# Shaping an antibody against Tigger transposable element-derived protein 3

The target is the HTH CENPB-type domain of human Tigger transposable element-derived protein 3.

Target sequence: ERKRKRESKYSGIDEALLCWYHIARAKAWDVTGPMLLHKAKELADIMGQDFVPSIGWLVRWKRRNNVGFGA

The site lies mostly on helices, in the target stretches G12 to W29 and K39 to G48. The binder is an antibody Fv whose residues are marked VH or VL and numbered sequentially along each chain. Unmarked residues belong to the target.

Starting design: VH: QVQLVQSGAEVKKPGASVKVSCKAFGYTFTDHKIHWVRQAPGQGLEWVGWINPNSGNTNYAQKFQGRVTMTRDTSISTAYMELSRLRSDDTAVYYCARFNHSNGALPIWGQGTMVTVSS VL: DIQMTQSPSSVSASVGDRVTIACRASESVAIMLNWYQQRPGKAPQLLIYAASTLASGVPSRFSGSGSGTDFTLTINSLQPEDFATYYCQQFLMTPLTFGGGTKLEIK

Folding the sequences together gives this model.
């Protein structure tokens, strides 16, 4: 069976980062872009994936997941 | 073979400190975080914290913040956990375990060090 | 902190039985969940990581499933060496937390 697009290959990281983000916000942490990039890299390493998160990836991740200030 | 060997059992009085060692064999010591996990007699597992042997950076469970210090000596591939102001409920087996980034888990554990705190 | 709740706390079973152990997280941990086996007097041993992936050398009678908050460890055709205590552990966020354990005893 043919694999889906590359985006679906990293969906586990995408989901785990979102879970982490919501918990951090519930703890009233001031979650910054650098914190999100650092955490995404940690999650990629834990999941054994060759993934280096970029600012562009983070912008798209925020858009995909409706992550923004004041939300 | 990859192995973690811990120091021997300790008996301490309340208020004292204990320092447990964990010597690594068979891999590059600075490449993997070392986690510390304890287990009181007949109880479950409790995470104490980790140290990154390369940088010396640490992360402690809040319960132990201010009482635990994790260090390492890279020249002898050894991690240390020191717990101060001991009380009877610190009686436990203390394990060191190696984090493997490839599976996101702790596959390699030391044999454990029993620390008994009694008055 | 993310609380991990295991059930049952103990189970009695016979060789050859199928046993299921549940683990629930107080917050979603995605698939960031590991299972450990601890035989009496021994250090824990990794069984399963990332919810469902068997660690190297672990027999195929062990399997893990679930994501989010609800996870299951299943042992098919129980063997004498499987009588031990089993712990789940979330790896999403520090402090890392373990379930309270499930002790599996011979009937």
């Amino acid at each position: 069976e043919r694999k889906r697009k590359r985006e679906s290959k990293y969906s586990g990281i995408d989901e785990a980062l979102l879970c982490w983000y919501h918990i951090a916000r519930a703890k009233a942490w001031d979650v910054t872009g650098p914190m999100l990039l650092h955490k995404a890299k940690e999650l990629a390493d834990i999941m054994g994936q060759d993934f280096v998160p970029s600012i562009g990836w983070l912008v798209r991740w925020k858009r995909r997941n409706n992550v923004g200030f004041g939300a | 073979q990859v192995q973690l060997v811990q120091s021997g059992a300790e008996v301490k009085k309340p208020g004292a400190s204990v320092k447990v060692s964990c010597k690594a064999f068979g891999y590059t010591f600075t490449d993997h975080k070392i986690h510390w996990v304890r287990q009181a007699p007949g109880q479950g597992l409790e995470w104490v914290g980790w140290i990154n042997p390369n940088s010396g950076n640490t992360n402690y469970a809040q319960k132990f913040q201010g009482r635990v210090t994790m260090t390492r000596d890279t020249s002898i591939s050894t991690a240390y956990m020191e717990l101060s102001r001991l009380r009877s409920d610190d009686t436990a087996v203390y394990y060191c375990a190696r984090f493997n980034h490839s599976n996101g888990a702790l596959p390699i554990w030391g044999q454990g060090t029993m620390v008994t705190v009694s008055s | 902190d993310i609380q991990m709740t295991q059930s049952p706390s103990s189970v009695s079973a016979s060789v050859g039985d199928r046993v299921t152990i549940a683990c629930r997280a107080s917050e979603s941990v995605a698939i960031m969940l590991n299972w450990y086996q601890q035989r009496p007097g021994k250090a824990p041993q990794l069984l399963i990581y990332a919810a469902s992936t068997l660690a190297s050398g672990v027999p195929s009678r062990f399997s893990g499933s679930g994501s989010g908050t609800d996870f299951t460890l299943t042992i098919n055709s129980l063997q004498p060496e499987d009588f031990a205590t089993y712990y789940c552990q979330q790896f999403l966020m520090t402090p890392l937390t373990f379930g309270g354990g499930t002790k599996l005893e011979i009937k």

Nothing here is measured: all structures and effects on binding are a model's predictions. Each step makes replacements in the best design so far, called the reference, and is compared with it. The first reference is the starting design, which has no reliably modelled position on the target.

## 1. VL F91I and L92Y

What happens when VL F91I and L92Y shift an aromatic ring one place along CDR-L3? The variant is expected to be a weaker binder, so the starting design stays. Neither design can be placed reliably, which leaves no contacts to explain the difference.

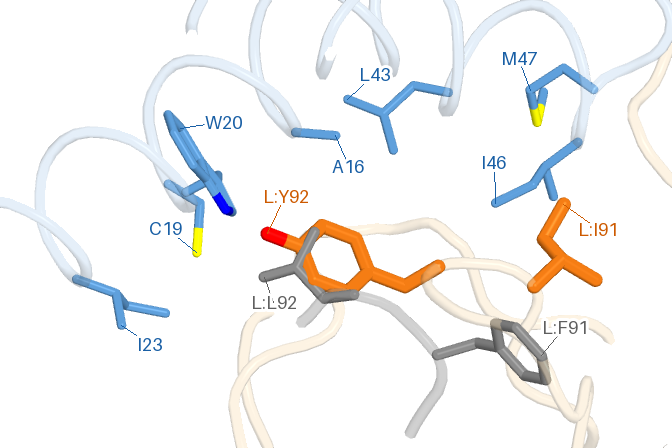
VL F91I and L92Y are shown with old side chains in gray, new ones in orange, and target residues including W20 and I46 in blue. The close-ups each come from a single predicted structure, whose polar contacts are dashed; the description keeps to bonds found in a majority of the models.

## 2. VL V29I and M32P

How does CDR-L1 respond to VL V29I and M32P? The pair brings a predicted gain and enters the reference. The antibody now takes a defined position, with VL P32 against A16 and M47, and VL I29 grazing A16 and C19. Proline restricts the backbone and offers a nonpolar ring to nonpolar neighbors, but either replacement could be responsible.

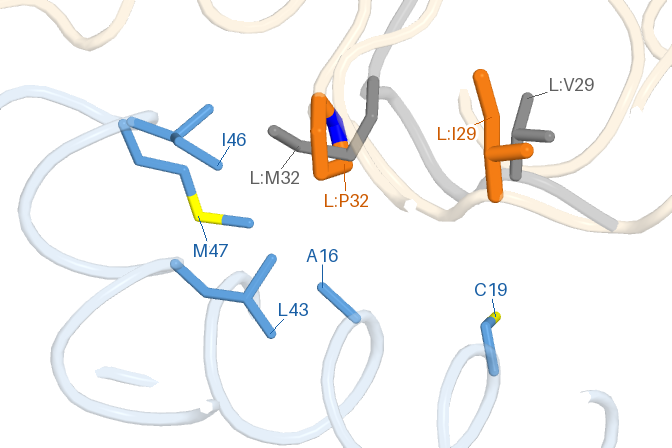
VL V29I and M32P appear with A16, C19, L43, I46 and M47.

## 3. VH H101T and S102K

What do VH H101T and S102K do in CDR-H3? They give a slight predicted gain and are carried forward. Both positions still only brush D45, with VH 102 also near G48, while VH T101 adds a faint contact with I46. Lysine might suit the acidic D45, but no salt bridge appears and the contacts explain little.

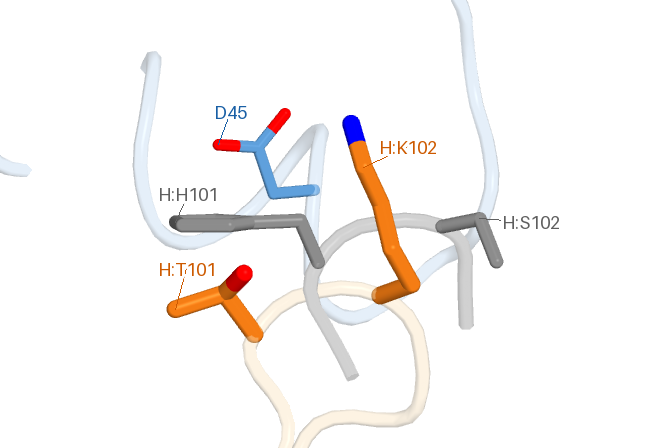
VH H101T and S102K are drawn with D45.

## 4. VL P32L and M93T

How does the design fare with VL P32L and M93T? They are predicted to be damaging and are dropped. VL L32 keeps M47 but gives up A16, and VL T93 keeps I23 but gives up W20. VL E27, I31 and L92 also lose packing, although the VL T94 backbone gains a hydrogen bond to K27. Short, polar threonine plausibly covers W20 less well than methionine, though its effect is not isolated.

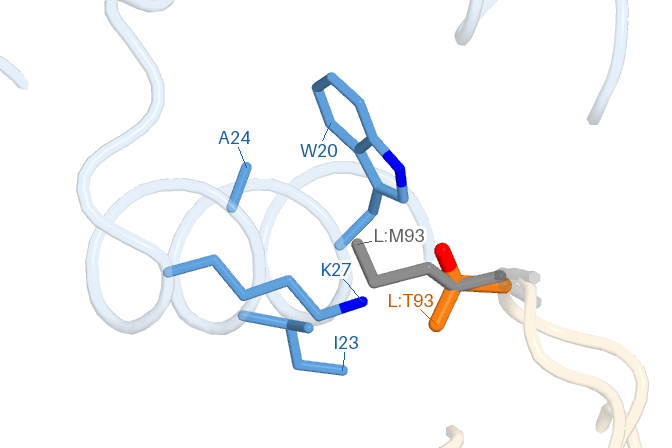
VL M93T is shown with W20, I23, A24 and K27.

## 5. VL A30G and I31L

Do VL A30G and I31L matter in CDR-L1? They are predicted to be tolerated without benefit, and the reference stands. Without its methyl group, VL 30 trades packing against E15 and A16 for light contact with E15 and C19. VL 31 loosens on M47, while framework VL Y49 settles against that methionine, perhaps compensating.

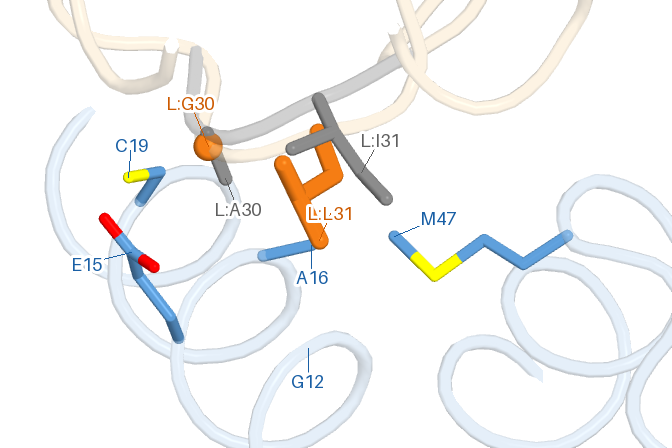
VL A30G and I31L appear with G12, E15, A16, C19 and M47.

## 6. VL S28L and L92V

What follows from VL S28L and L92V? The predicted loss is large, and neither is kept. In the reference, VL S28 only skims C19 and I23, whereas VL L92 rests against A16, C19 and W20 and hydrogen-bonds to K39 through its backbone. The variant has no dependable placement. Valine may fit that patch poorly, though the new leucine could also interfere.

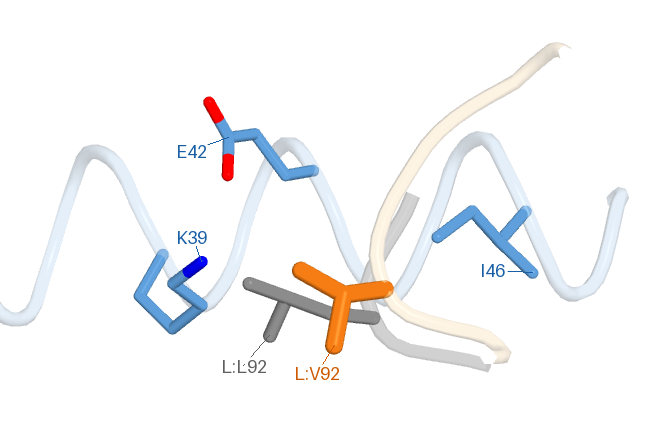
VL L92V is drawn with K39, E42 and I46, with the old binder laid onto the new pose.

## 7. VH N103G and VL F91L

What about changing both third loops, with VH N103G and VL F91L? This design is expected to be a much stronger binder and becomes the reference. VL L91 packs against I46, as phenylalanine did. VH 103 loses its faint contact with I46, yet its neighbors engage: VH N100 meets D45, and VH T101 hydrogen-bonds to the D45 backbone. Glycine's flexibility may let CDR-H3 settle closer, or the smaller leucine may make room.

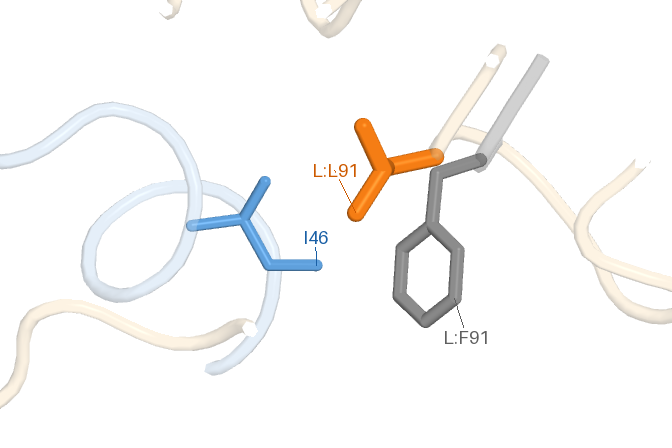
VL F91L is shown with I46.

## 8. VL P32F and L92V

How does VL L92V behave alongside VL P32F? The pair is predicted to be severely damaging and is discarded. The model can no longer place the antibody reliably, whereas the reference has VL P32 on A16, L43 and M47, and VL L92 on the adjoining patch. Sharing VL L92V with step 6 makes valine a suspect without clearing phenylalanine.

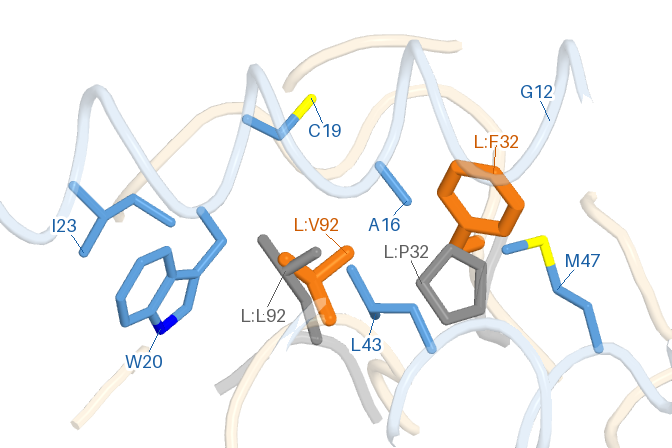
VL P32F and L92V appear with target residues including A16, W20, L43 and M47.

## 9. VL L91Q and L92F

What if VL L91Q and L92F replace the adjacent CDR-L3 leucines? A much weaker binder is expected, so the leucines stay. Locally, little looks amiss: glutamine still meets I46, and phenylalanine keeps its predecessor's contacts and adds L43.

Elsewhere, VH N100 and T101 lose their hold on D45, while VH G103 and G104 form backbone hydrogen bonds to it and VL D1 makes a salt bridge with K27. The rearranged CDR-H3, or a polar amide against hydrophobic I46, may cost more than the new contacts return.

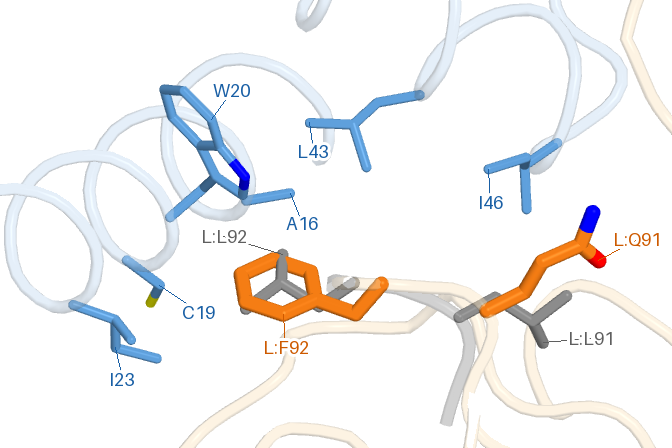
VL L91Q and L92F are drawn with target residues including W20, L43 and I46.

## 10. VH K102E and VL Y49Q

What comes of a charge reversal, VH K102E, together with framework VL Y49Q? Predicted binding is about unchanged, and the reference remains. Glutamate still lies against D45 and gains a salt bridge to K41, but brings like charges together. Glutamine keeps the M47 contact and hydrogen-bonds to the I46 backbone. Packing by VH N100 and VL I2 is lost, so gains and costs may cancel.

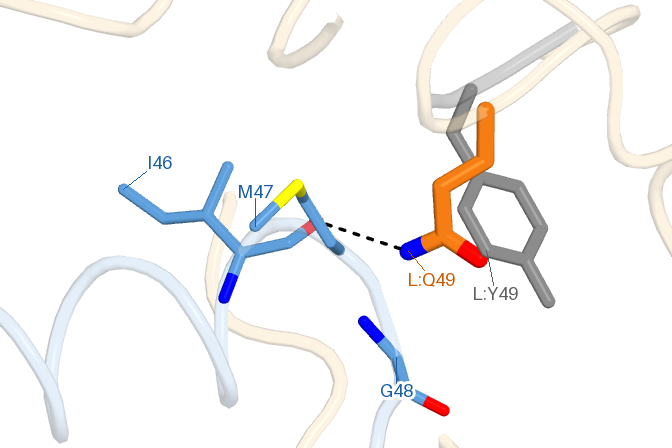
VL Y49Q is shown with I46, M47 and G48.

## 11. VL L92N and M93W

How does CDR-L3 take VL L92N and M93W? They bring a large predicted loss and are set aside. The original pair covers A16, C19, W20, I23, A24 and W29, while the variant finds no convincing position. Polar asparagine probably suits this hydrophobic surface poorly, and rigid tryptophan may not fit where flexible methionine does.

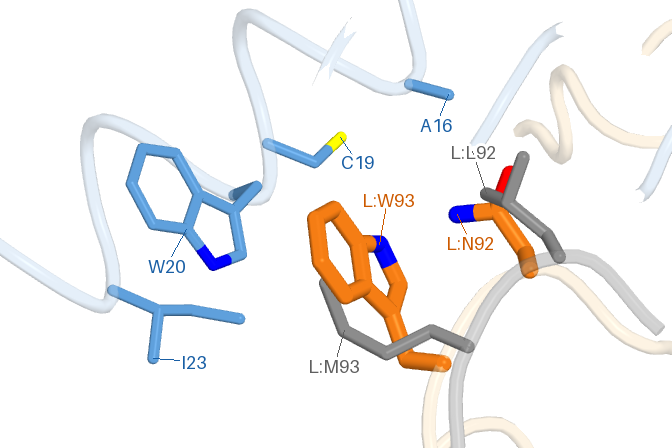
VL L92N and M93W appear with A16, C19, W20 and I23, with the old binder laid onto the new pose.

## 12. VH K102S and VL A30G

What is the effect of trimming side chains with VH K102S and VL A30G? The pair is predicted to be tolerated, but does not displace the reference. Serine adds hydrogen bonds to D45, and the VH G103 backbone bonds to D50. Against that, VH N100 loses its D45 packing and VL G30 again makes only light contact. Extra hydrogen bonds need not yield a predicted gain.

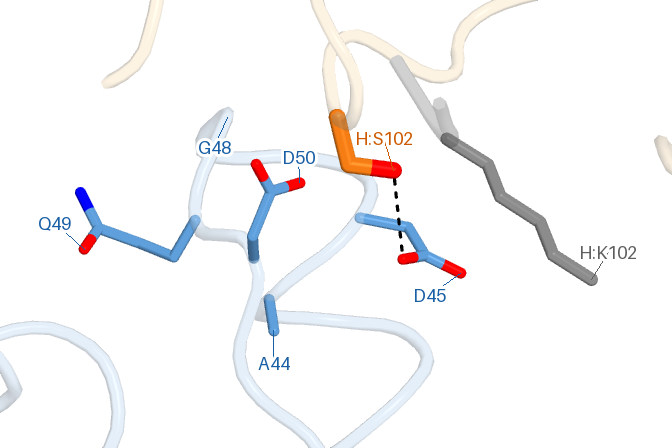
VH K102S is drawn with target residues including D45, G48 and D50.

## 13. VL I29W and L91M

Where do VL I29W and L91M lead? The design is expected to be a far weaker binder and is not kept. In the reference, VL I29 just reaches C19 and VL L91 sits on I46; afterwards, the whole placement is uncertain. Tryptophan's bulk might distort CDR-L1, although methionine could contribute.

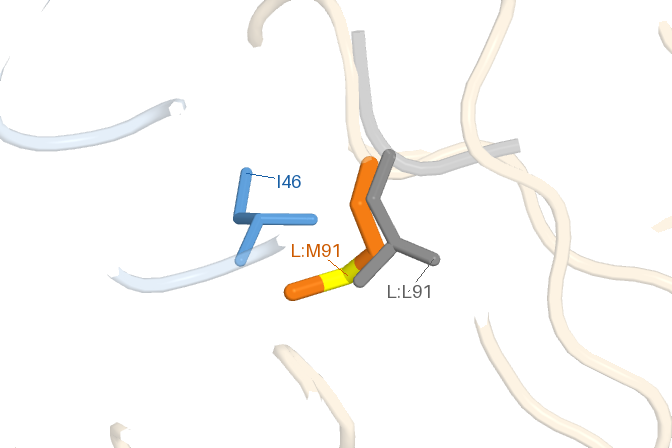
VL L91M is shown with I46.

## 14. VH K102A and VL P32M

What happens when VH K102A accompanies VL P32M, which restores the starting methionine? The predicted effect is neutral, leaving the reference in place. Methionine covers A16, L43 and M47, as proline does, and adds I46. Alanine stays against D45 and gains a backbone hydrogen bond to it, while VH N100 loses its packing there. Neither proline nor lysine therefore seems essential in this setting.

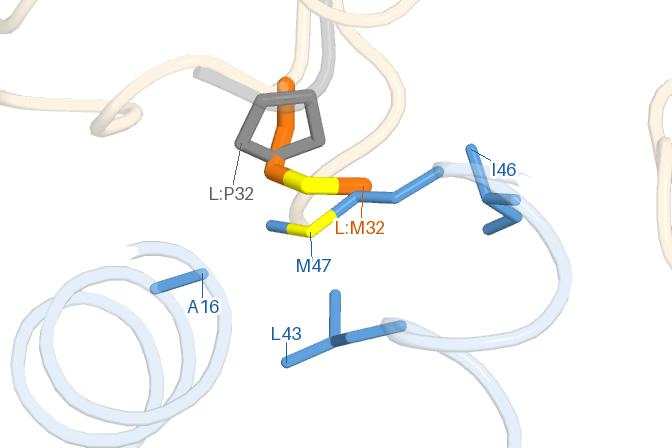
VL P32M appears with A16, L43, I46 and M47.

## 15. VL I29W and L92M

How does VL I29W fare with VL L92M? The combination is predicted to be very damaging and is rejected. The antibody has no trustworthy placement, so the contacts of VL L92 with A16, C19, W20 and K39 cannot be traced. The echo of step 13 points to tryptophan, but methionine may also fit less well than branched leucine.

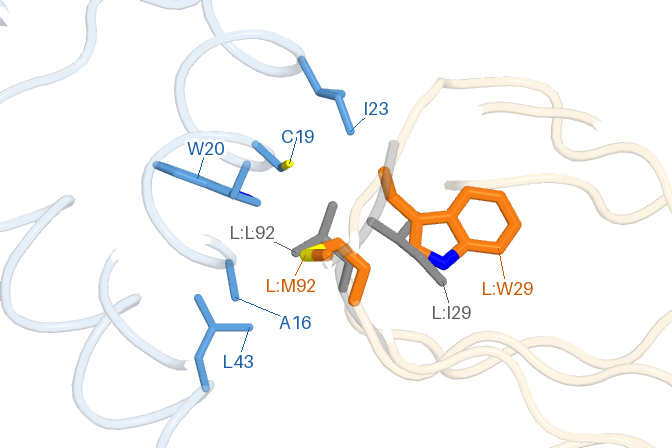
VL I29W and L92M are drawn with A16, C19, W20, I23 and L43.

## What this target wants

The best design comes from step 7 and is expected to be a much stronger binder than the start, with a confidently modelled interface. It carries VH H101T, S102K and N103G, and VL V29I, M32P and F91L.

Final design: VH: QVQLVQSGAEVKKPGASVKVSCKAFGYTFTDHKIHWVRQAPGQGLEWVGWINPNSGNTNYAQKFQGRVTMTRDTSISTAYMELSRLRSDDTAVYYCARFNTKGGALPIWGQGTMVTVSS VL: DIQMTQSPSSVSASVGDRVTIACRASESIAIPLNWYQQRPGKAPQLLIYAASTLASGVPSRFSGSGSGTDFTLTINSLQPEDFATYYCQQLLMTPLTFGGGTKLEIK

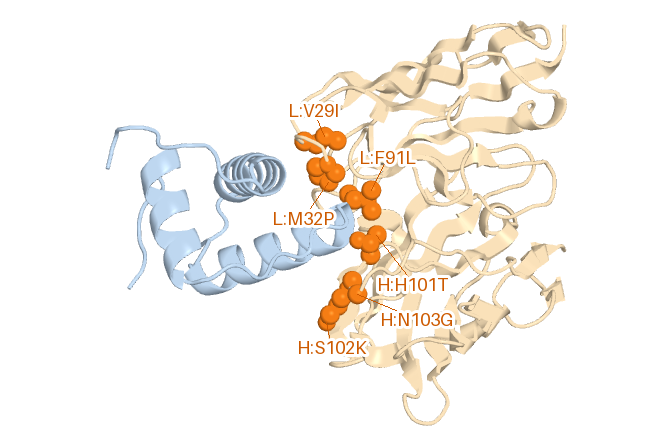
The final complex shows the target in pale blue, the binder in pale orange, and side chains that differ from the start as orange spheres.

The predictions favor nonpolar VL side chains across the target's helices: leucine at VL 91 on I46, leucine at VL 92 on A16, C19 and W20, and methionine at VL 93 on W20, I23, A24 and W29. Proline or methionine at VL 32 covers A16, L43 and M47, with VL I31, Y49 and A50 also gathered around M47.

On the polar side, they favor VH T101 hydrogen-bonding to the backbones of D45 and G48, in a loop with glycine at VH 103. VH K33 adds a salt bridge to E42. VH 102 appears permissive, accepting either charge or a small side chain.

The predictions argue against replacing VL L92, since every variant that does so fares worse. They also disfavor designs with tryptophan at VL 29, leucine or phenylalanine at VL 32, glutamine or methionine at VL 91, and threonine or tryptophan at VL 93. Because all replacements come in pairs, each single-position preference remains an inference.